Engineer: The starting design is a nanobody against an SGNH hydrolase domain protein from an uncultured Caudovirales phage.

Target: MLECLIVGDSIAVGTSNVKMECESYAKSGINSSNWNKKYKDVNLKSEVVIISLGSNDYKGIDTEKEIKLLRNKVKASRVYWILPAIKPHVQDIVKKVAEENGDIILPITRLQKDGIHPSWAGYKELAEKAK

Nanobody: EVQLVESGGGLVQPGGSLRLSCAASGRTDSLYIMGWFRQAPGQEREFVALIILKNGRTDYSDSAKGRFTISRDNAKNTVYLQMNSLKPEDTGVYFCAAKDFDAGTRPYWGQGTQVTVSS

The predicted pose of the binder on its target:
Amino acid sequence: MLECLIVGDSIAVGTSNVKMECESYAKSGINSSNWNKKYKDVNLKSEVVIISLGSNDYKGIDTEKEIKLLRNKVKASRVYWILPAIKPHVQDIVKKVAEENGDIILPITRLQKDGIHPSWAGYKELAEKAK
Amino acid sequence: EVQLVESGGGLVQPGGSLRLSCAASGRTDSLYIMGWFRQAPGQEREFVALIILKNGRTDYSDSAKGRFTISRDNAKNTVYLQMNSLKPEDTGVYFCAAKDFDAGTRPYWGQGTQVTVSS
Repeated sequence: MLECLIVGDSIAVGTSNVKMECESYAKSGINSSNWNKKYKDVNLKSEVVIISLGSNDYKGIDTEKEIKLLRNKVKASRVYWILPAIKPHVQDIVKKVAEENGDIILPITRLQKDGIHPSWAGYKELAEKAK
Repeated sequence: EVQLVESGGGLVQPGGSLRLSCAASGRTDSLYIMGWFRQAPGQEREFVALIILKNGRTDYSDSAKGRFTISRDNAKNTVYLQMNSLKPEDTGVYFCAAKDFDAGTRPYWGQGTQVTVSS
């Protein structure tokens, strides 16, 4: 298995439960601005980095600025973005940032009833695709 | 800090069984997930099985499915790997891993226990 790092919100937490070998910097409910503040000193160097942020961003947060700030600190051979299942504006921002950096988008294909979080099968699929 | 100690490895013939144990000690109250990995000589460490301590949910590698079972005792400080129908390709050092709920967590690793499947 390759060295890996998972960062972000509750979806990152759930993914790290299935991909437990990855080091993780994740907190349920965290928005992109607070993630950057909380983890400002973390070294984001790995072979693989998996990112889930934006689902908890409210309109006062400049999501593009915040996730670019994070992405500029990342040093990795491959970067995966888990696409939020909600907030089309945030989805567009994540796609834009991923495209600009040559990163890979992972859509959530199997959701819980809340329409936000992957089911158990959804988490397993994300973990398997984020090679 | 959390310390993990594996036991139960040994030499067994093909088709045999072994039960590995992993005892966790120290600050175990925040442990969230435990699992087993293995490493054959000259190869990278590979996933075998995991268990989510809160709800008992498990996952297995393709090579482990149907032959291996991960479980925990009710006190939640020990997990087991029951390995049945062992094959020579199961040979390797088996490592216990644990991860706590705290943000910024690296997995804790045990020192490993040797499993050798040979006639």

How does it sit, numbering each chain sequentially?

Analyst: All the structures here are computer models, and every outcome is predicted from them, not measured. In CDR3, G104 and T105 pair backbones with the target's strand residue S24, R106 forms a salt bridge with target E23, and K99 hydrogen-bonds to the backbone of target M20 and C22. CDR1 rests on target N17 and M20. CDR2 covers target V18 and W120, with a salt bridge from D59 to target K124. The framework touches target M1, M20 and E21.

Engineer: Taking the best design so far as the template, what do A103G, G104S and R106F do in CDR3?

Analyst: Predicted affinity falls sharply. A103 only grazes the target, but G104 pairs with its strand and R106 complements target E23, a charge pairing phenylalanine cannot make. The mutant has no reliable pose, so its contacts are unknown.

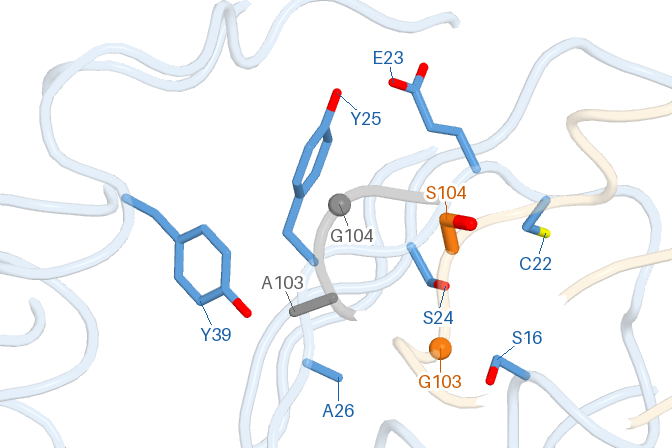
G104S and A103G overlaid on the earlier pose near target S24 and Y39, with old side chains gray, new ones orange and target residues blue. In every panel, a dashed line is a polar contact in that particular model; the description keeps to bonds found in a majority of the models.

Engineer: What about I33Y in CDR1 with P107I in CDR3?

Analyst: A large predicted loss. In the template, I33 lies against target N17 and M20, and P107 against target E21. The larger replacements may crowd these sites, though no dependable placement emerges to show it.

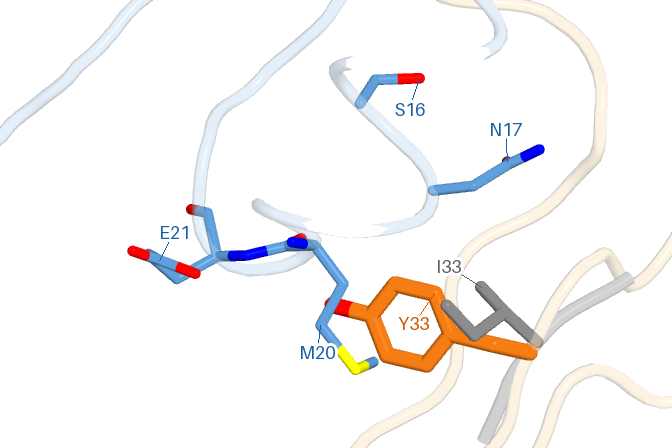
I33Y superimposed on the earlier pose beside target N17 and M20.

Engineer: And Y32S in CDR1 with L50R in CDR2?

Analyst: Predicted affinity is about level, so the template stays. S32 hydrogen-bonds to target N17 where tyrosine packed. R50 keeps leucine's contact with target V18 and adds a hydrogen bond to its backbone. Binder D59 gains contact with target W120 while I33 leaves target N17, so the changes may cancel.

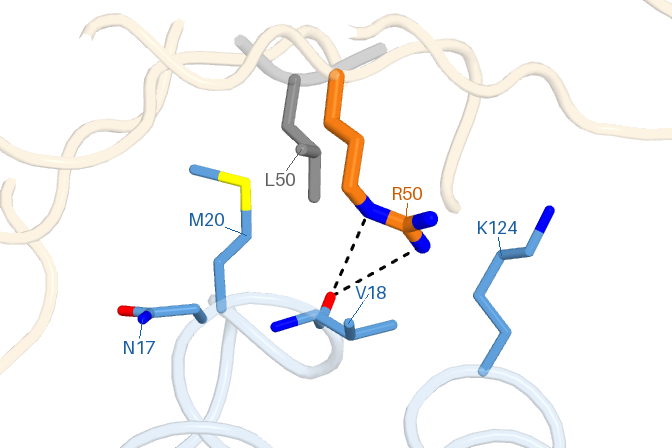
L50R near target N17, V18 and M20.

Engineer: Suppose L50R comes with K99D and G104D in CDR3.

Analyst: That mutant is inferior by the score, and its pose is uncertain. L50R was tolerated alongside Y32S, so suspicion leans toward CDR3. Aspartate cannot donate K99's hydrogen bonds to the target backbone, and D104 puts charge where glycine pairs with target S24.

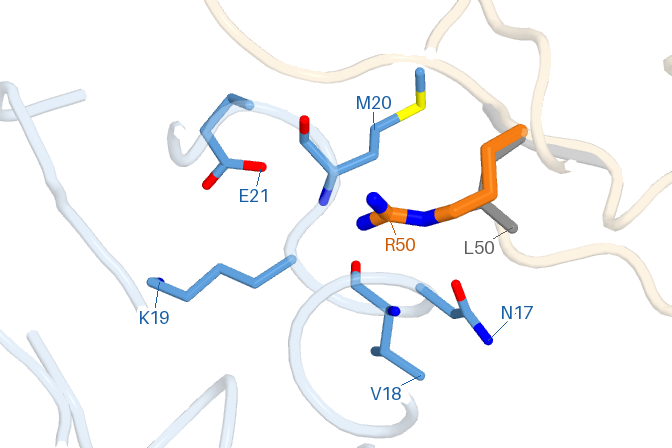
L50R laid onto the earlier pose near target V18 and M20.

Engineer: How do D29P and M34R in CDR1 fare?

Analyst: Predicted affinity rises sharply, and this mutant becomes the template. Position 29 has no stable target contact before or after, and 34 still only brushes target M20. Elsewhere, K99 gains a hydrogen bond to target S16's backbone, G104 gains one to target S24, and F101 meets target N17. Y32's packing and D59's salt bridge lapse. The substitutions may reshape the loop, but their own contacts don't explain the gain.

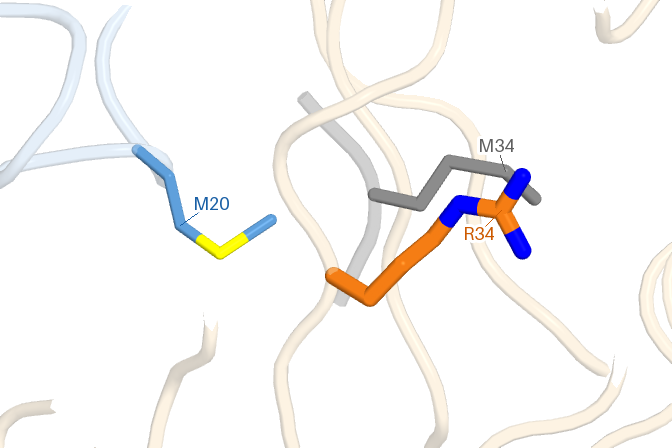
M34R beside target M20.

Engineer: What follows from I33Q, I52F, T105V and P107V?

Analyst: A predicted gain, and all four carry forward. Q33 still packs on target M20 and now hydrogen-bonds to target N17's backbone. F52 spans target N17 and W120, where isoleucine reached only W120. V105 keeps the backbone pairing with target S24. V107, which has the backbone NH that proline lacks, trades packing on target E21 for packing and a backbone hydrogen bond with target E23.

The pose also shifts, restoring D59's salt bridge and pairing R45 with target E3, while L50 loosens from target V18 and F101 from N17. No single substitution can take the credit.

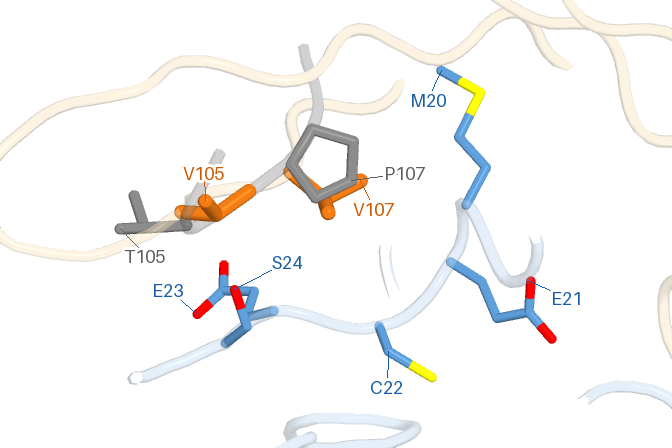
P107V and T105V along target E21, E23 and S24.

Engineer: What happens with R34Y, D59Q, K99E and V105H?

Analyst: Predicted affinity drops steeply, and no trustworthy pose remains. R34 has little contact, and V105 binds through its backbone. More plausibly costly are removing D59's charge opposite target K124 and reversing that of K99, which donates hydrogen bonds to target S16, K19, M20 and C22.

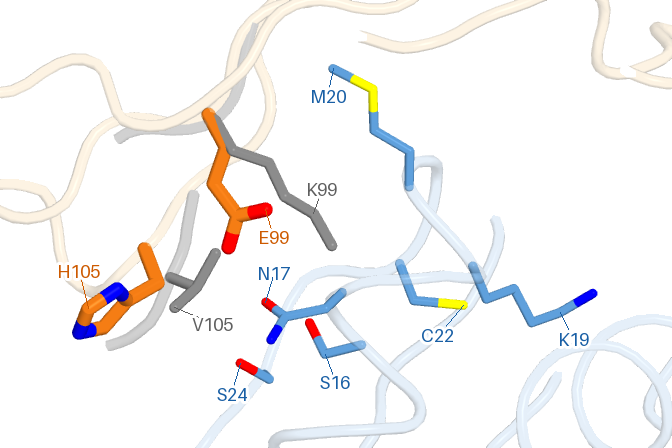
K99E and V105H overlaid on the earlier pose near target S16, M20 and S24.

Engineer: And Y32Q, L50Q and R106S?

Analyst: Far inferior by the score, with no settled placement. Y32 and L50 only skim the target around N17, whereas R106 forms a salt bridge with target E23 and both packs against and hydrogen-bonds to target Y25. Serine is probably too short to do that work.

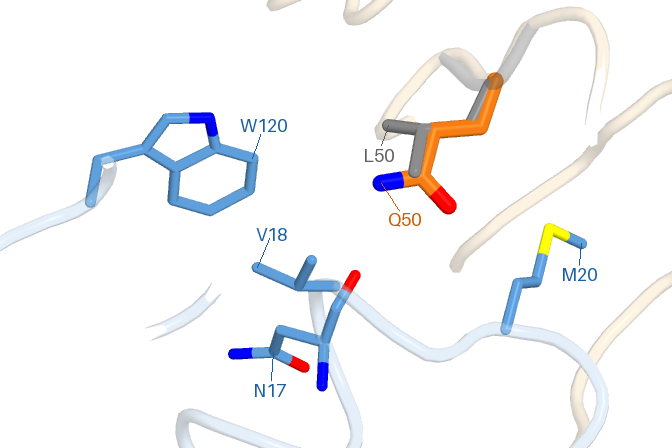
L50Q superimposed on the earlier pose near target N17, V18 and M20.

Engineer: What do Y32F, F101Q and A103L bring?

Analyst: This mutant is superior by the score and becomes the template. Position 32 still just grazes target N17, and 101 has no steady contact either way. L103 packs against target Y39, which alanine hardly reached. A longer hydrophobic side chain on that aromatic ring is a plausible source of the gain, though it isn't tested alone.

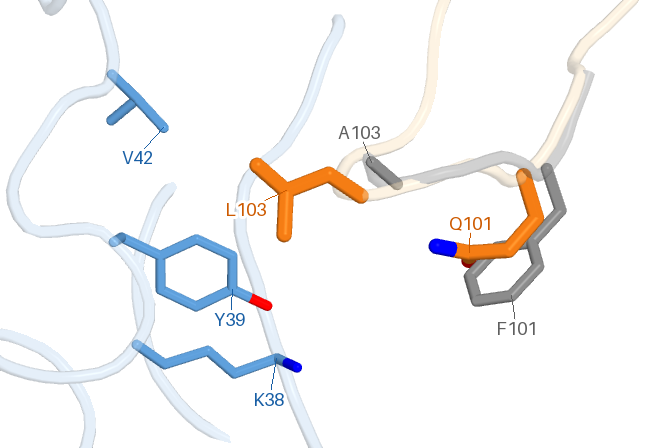
A103L and F101Q near target K38, Y39 and V42.

Engineer: How about G35R in CDR1 with F52M?

Analyst: The predicted loss is large, and the model cannot place the mutant with confidence. G35 sits at the edge of target M20, where arginine may not fit. Methionine also gives up the ring that F52 lays against target N17 and W120.

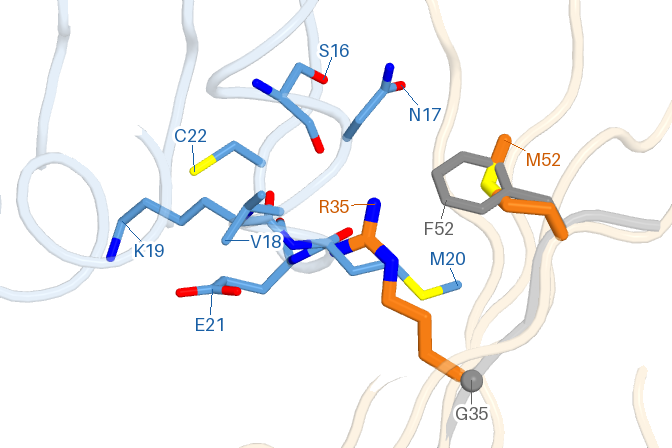
G35R and F52M laid onto the earlier pose near target N17 and M20.

Engineer: And G35D with L50Y and D59Q?

Analyst: Predicted affinity falls a long way. G35 and L50 lightly touch target M20, so the mutant may bring charge and bulk close to that nonpolar side chain. Q59 cannot form D59's salt bridge with target K124. Without a reliable pose, these remain inferences.

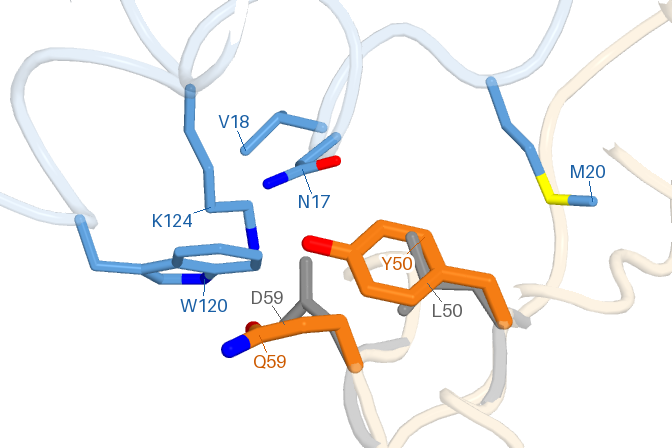
D59Q and L50Y overlaid on the earlier pose near target V18, W120 and K124.

Engineer: What of A98S, L103I, V105R and R106Y, all in CDR3?

Analyst: Another heavy predicted loss, with the pose unresolved. A98 is marginal to the interface, but L103, V105 and R106 lie against target Y39, S24 and E23 respectively. Changing their shapes and charges together may disturb the strand pairing.

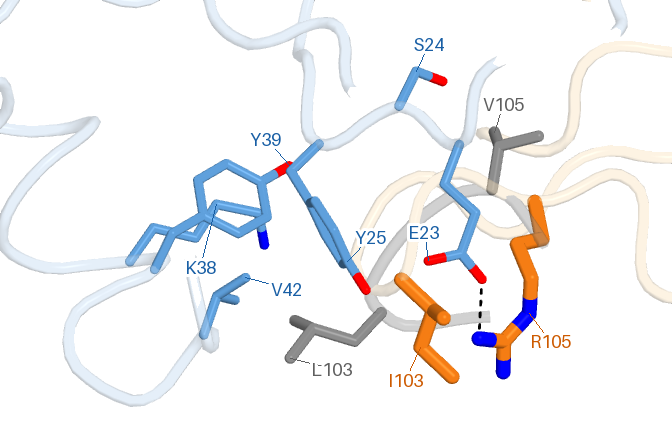
V105R and L103I superimposed on the earlier pose near target S24 and Y39.

Engineer: Where do G35F, L50P, D59Y and L103P lead?

Analyst: To a mutant that is far inferior by the score. F35 and P50 pack on target M20, which their predecessors only brushed, while Q33 loses that contact. Y59 stays on target W120 and hydrogen-bonds to target N17's backbone, but the salt bridge to target K124 is gone. P103 scarcely reaches target Y39, and K99 loses a hydrogen bond to target S16. The new contacts apparently don't compensate, and the prolines may strain the backbone.

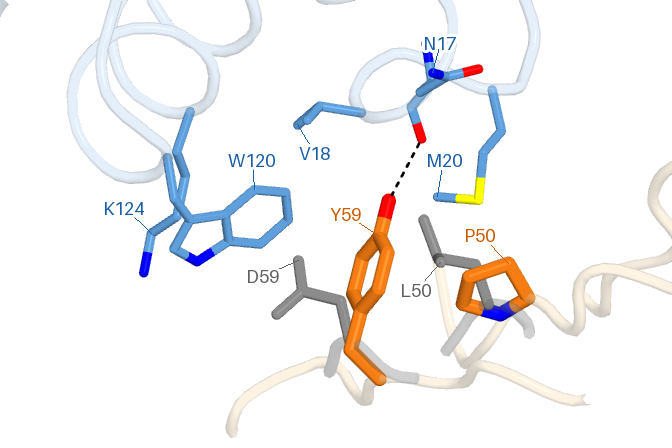
D59Y and L50P near target M20, W120 and K124.

Engineer: What about D59I with V105S?

Analyst: Predicted affinity falls markedly. I59 keeps the packing on target W120 but loses all contact with target K124. S105 retains the backbone pairing with target S24 and adds a hydrogen bond to it. The lost salt bridge is the visible cost, although valine may also support the strand shape better than serine.

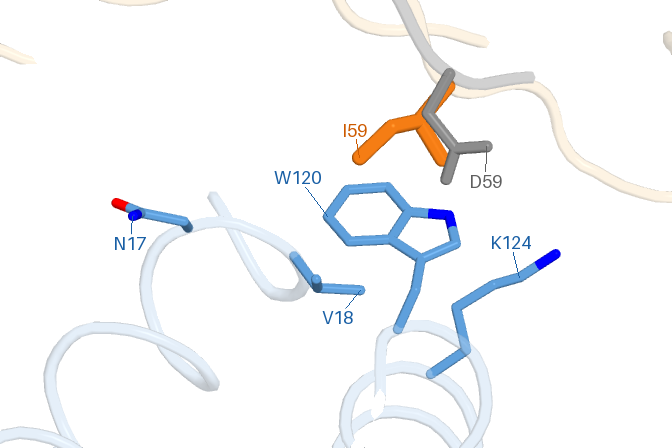
D59I beside target W120 and K124.

Engineer: And F32I, Q33I and R34H in CDR1?

Analyst: A large predicted loss. I32 gives up a faint contact with target N17, and H34 grazes target M20 as arginine did. I33 packs on both target residues but cannot make glutamine's hydrogen bond to the N17 backbone. That bond may matter, yet the contact changes seem modest for such a drop.

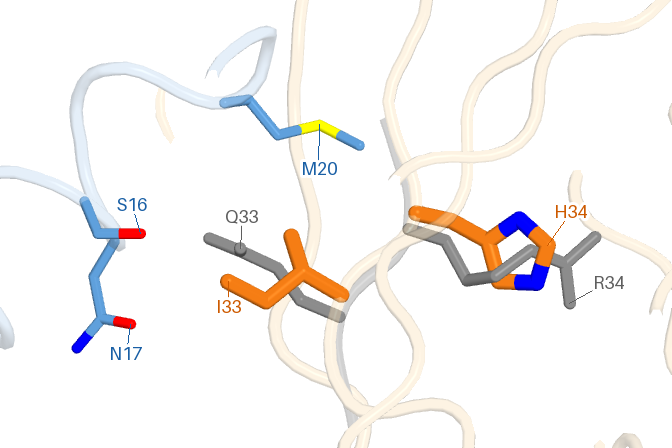
Q33I and R34H near target S16, N17 and M20.

Engineer: How does the template take R34N, A97K and V105K?

Analyst: Predicted affinity declines steeply, leaving no credible pose. R34 and A97 hardly touch target M20, and V105 pairs with target S24 through its backbone, so contacts explain little. Lysine at 97, at the base of CDR3, might upset the nanobody's own packing.

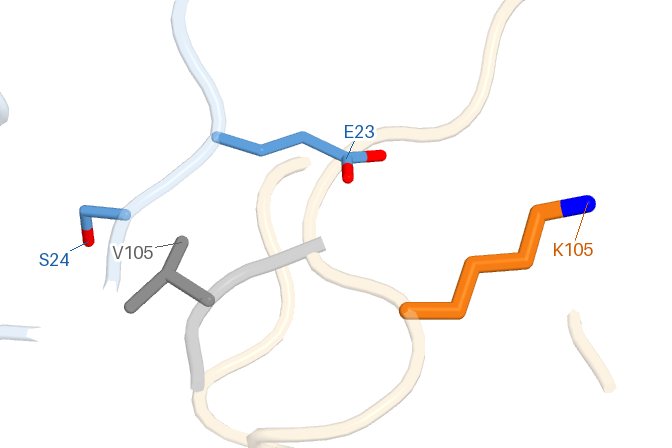
V105K laid onto the earlier pose beside target E23 and S24.

Engineer: What do F52W and V107I do?

Analyst: The mutant is inferior by the score. I107 keeps valine's contacts with target E23 and adds packing on target E21. W52 stays on target N17 but loses W120, and Q33 comes off target M20. The larger ring may fit less well than phenylalanine.

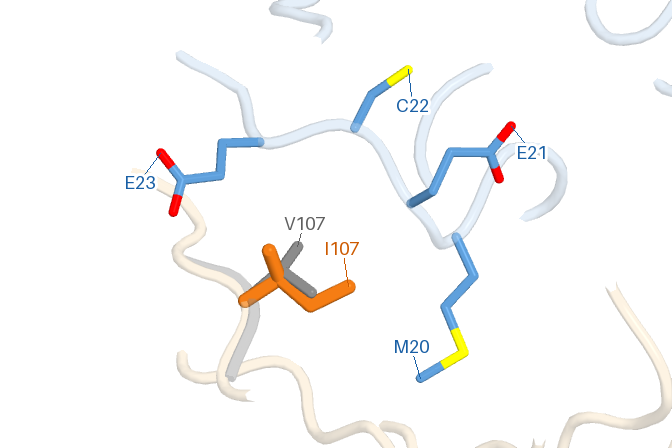
V107I near target E21 and E23.

Engineer: Which design comes out best overall?

Analyst: The template carrying D29P, Y32F, I33Q, M34R, I52F, F101Q, A103L, T105V and P107V. Its predicted affinity is far above the start's, and its interface is modelled with confidence.

Sequence: EVQLVESGGGLVQPGGSLRLSCAASGRTPSLFQRGWFRQAPGQEREFVALIFLKNGRTDYSDSAKGRFTISRDNAKNTVYLQMNSLKPEDTGVYFCAAKDQDLGVRVYWGQGTQVTVSS

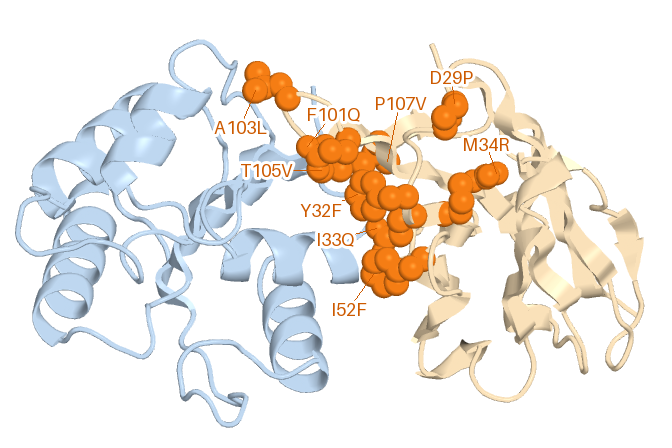
The whole final complex, with the target pale blue, the binder pale orange and side chains that differ from the start as orange spheres.

Engineer: So what does this target want from a binder?

Analyst: The predictions favor a CDR3 that hydrogen-bonds through its backbone to target S24 and E23, with valines at 105 and 107, R106 against target E23 and leucine at 103 on target Y39. They favor lysine at 99 bonding to target S16 and C22, and glutamine at 33 bonding to target N17 while covering M20. Phenylalanine at 52 spans target N17 and W120, aspartate at 59 faces target K124, and framework F37 and W109 rest on target E21. P29 and R34 accompany a large predicted gain despite little contact.

Since substitutions always come in groups, each preference is an inference. The predictions argue against acidic residues at 99, removing the charge at 59 or 106, replacing glycine at 35, and putting basic side chains at 105.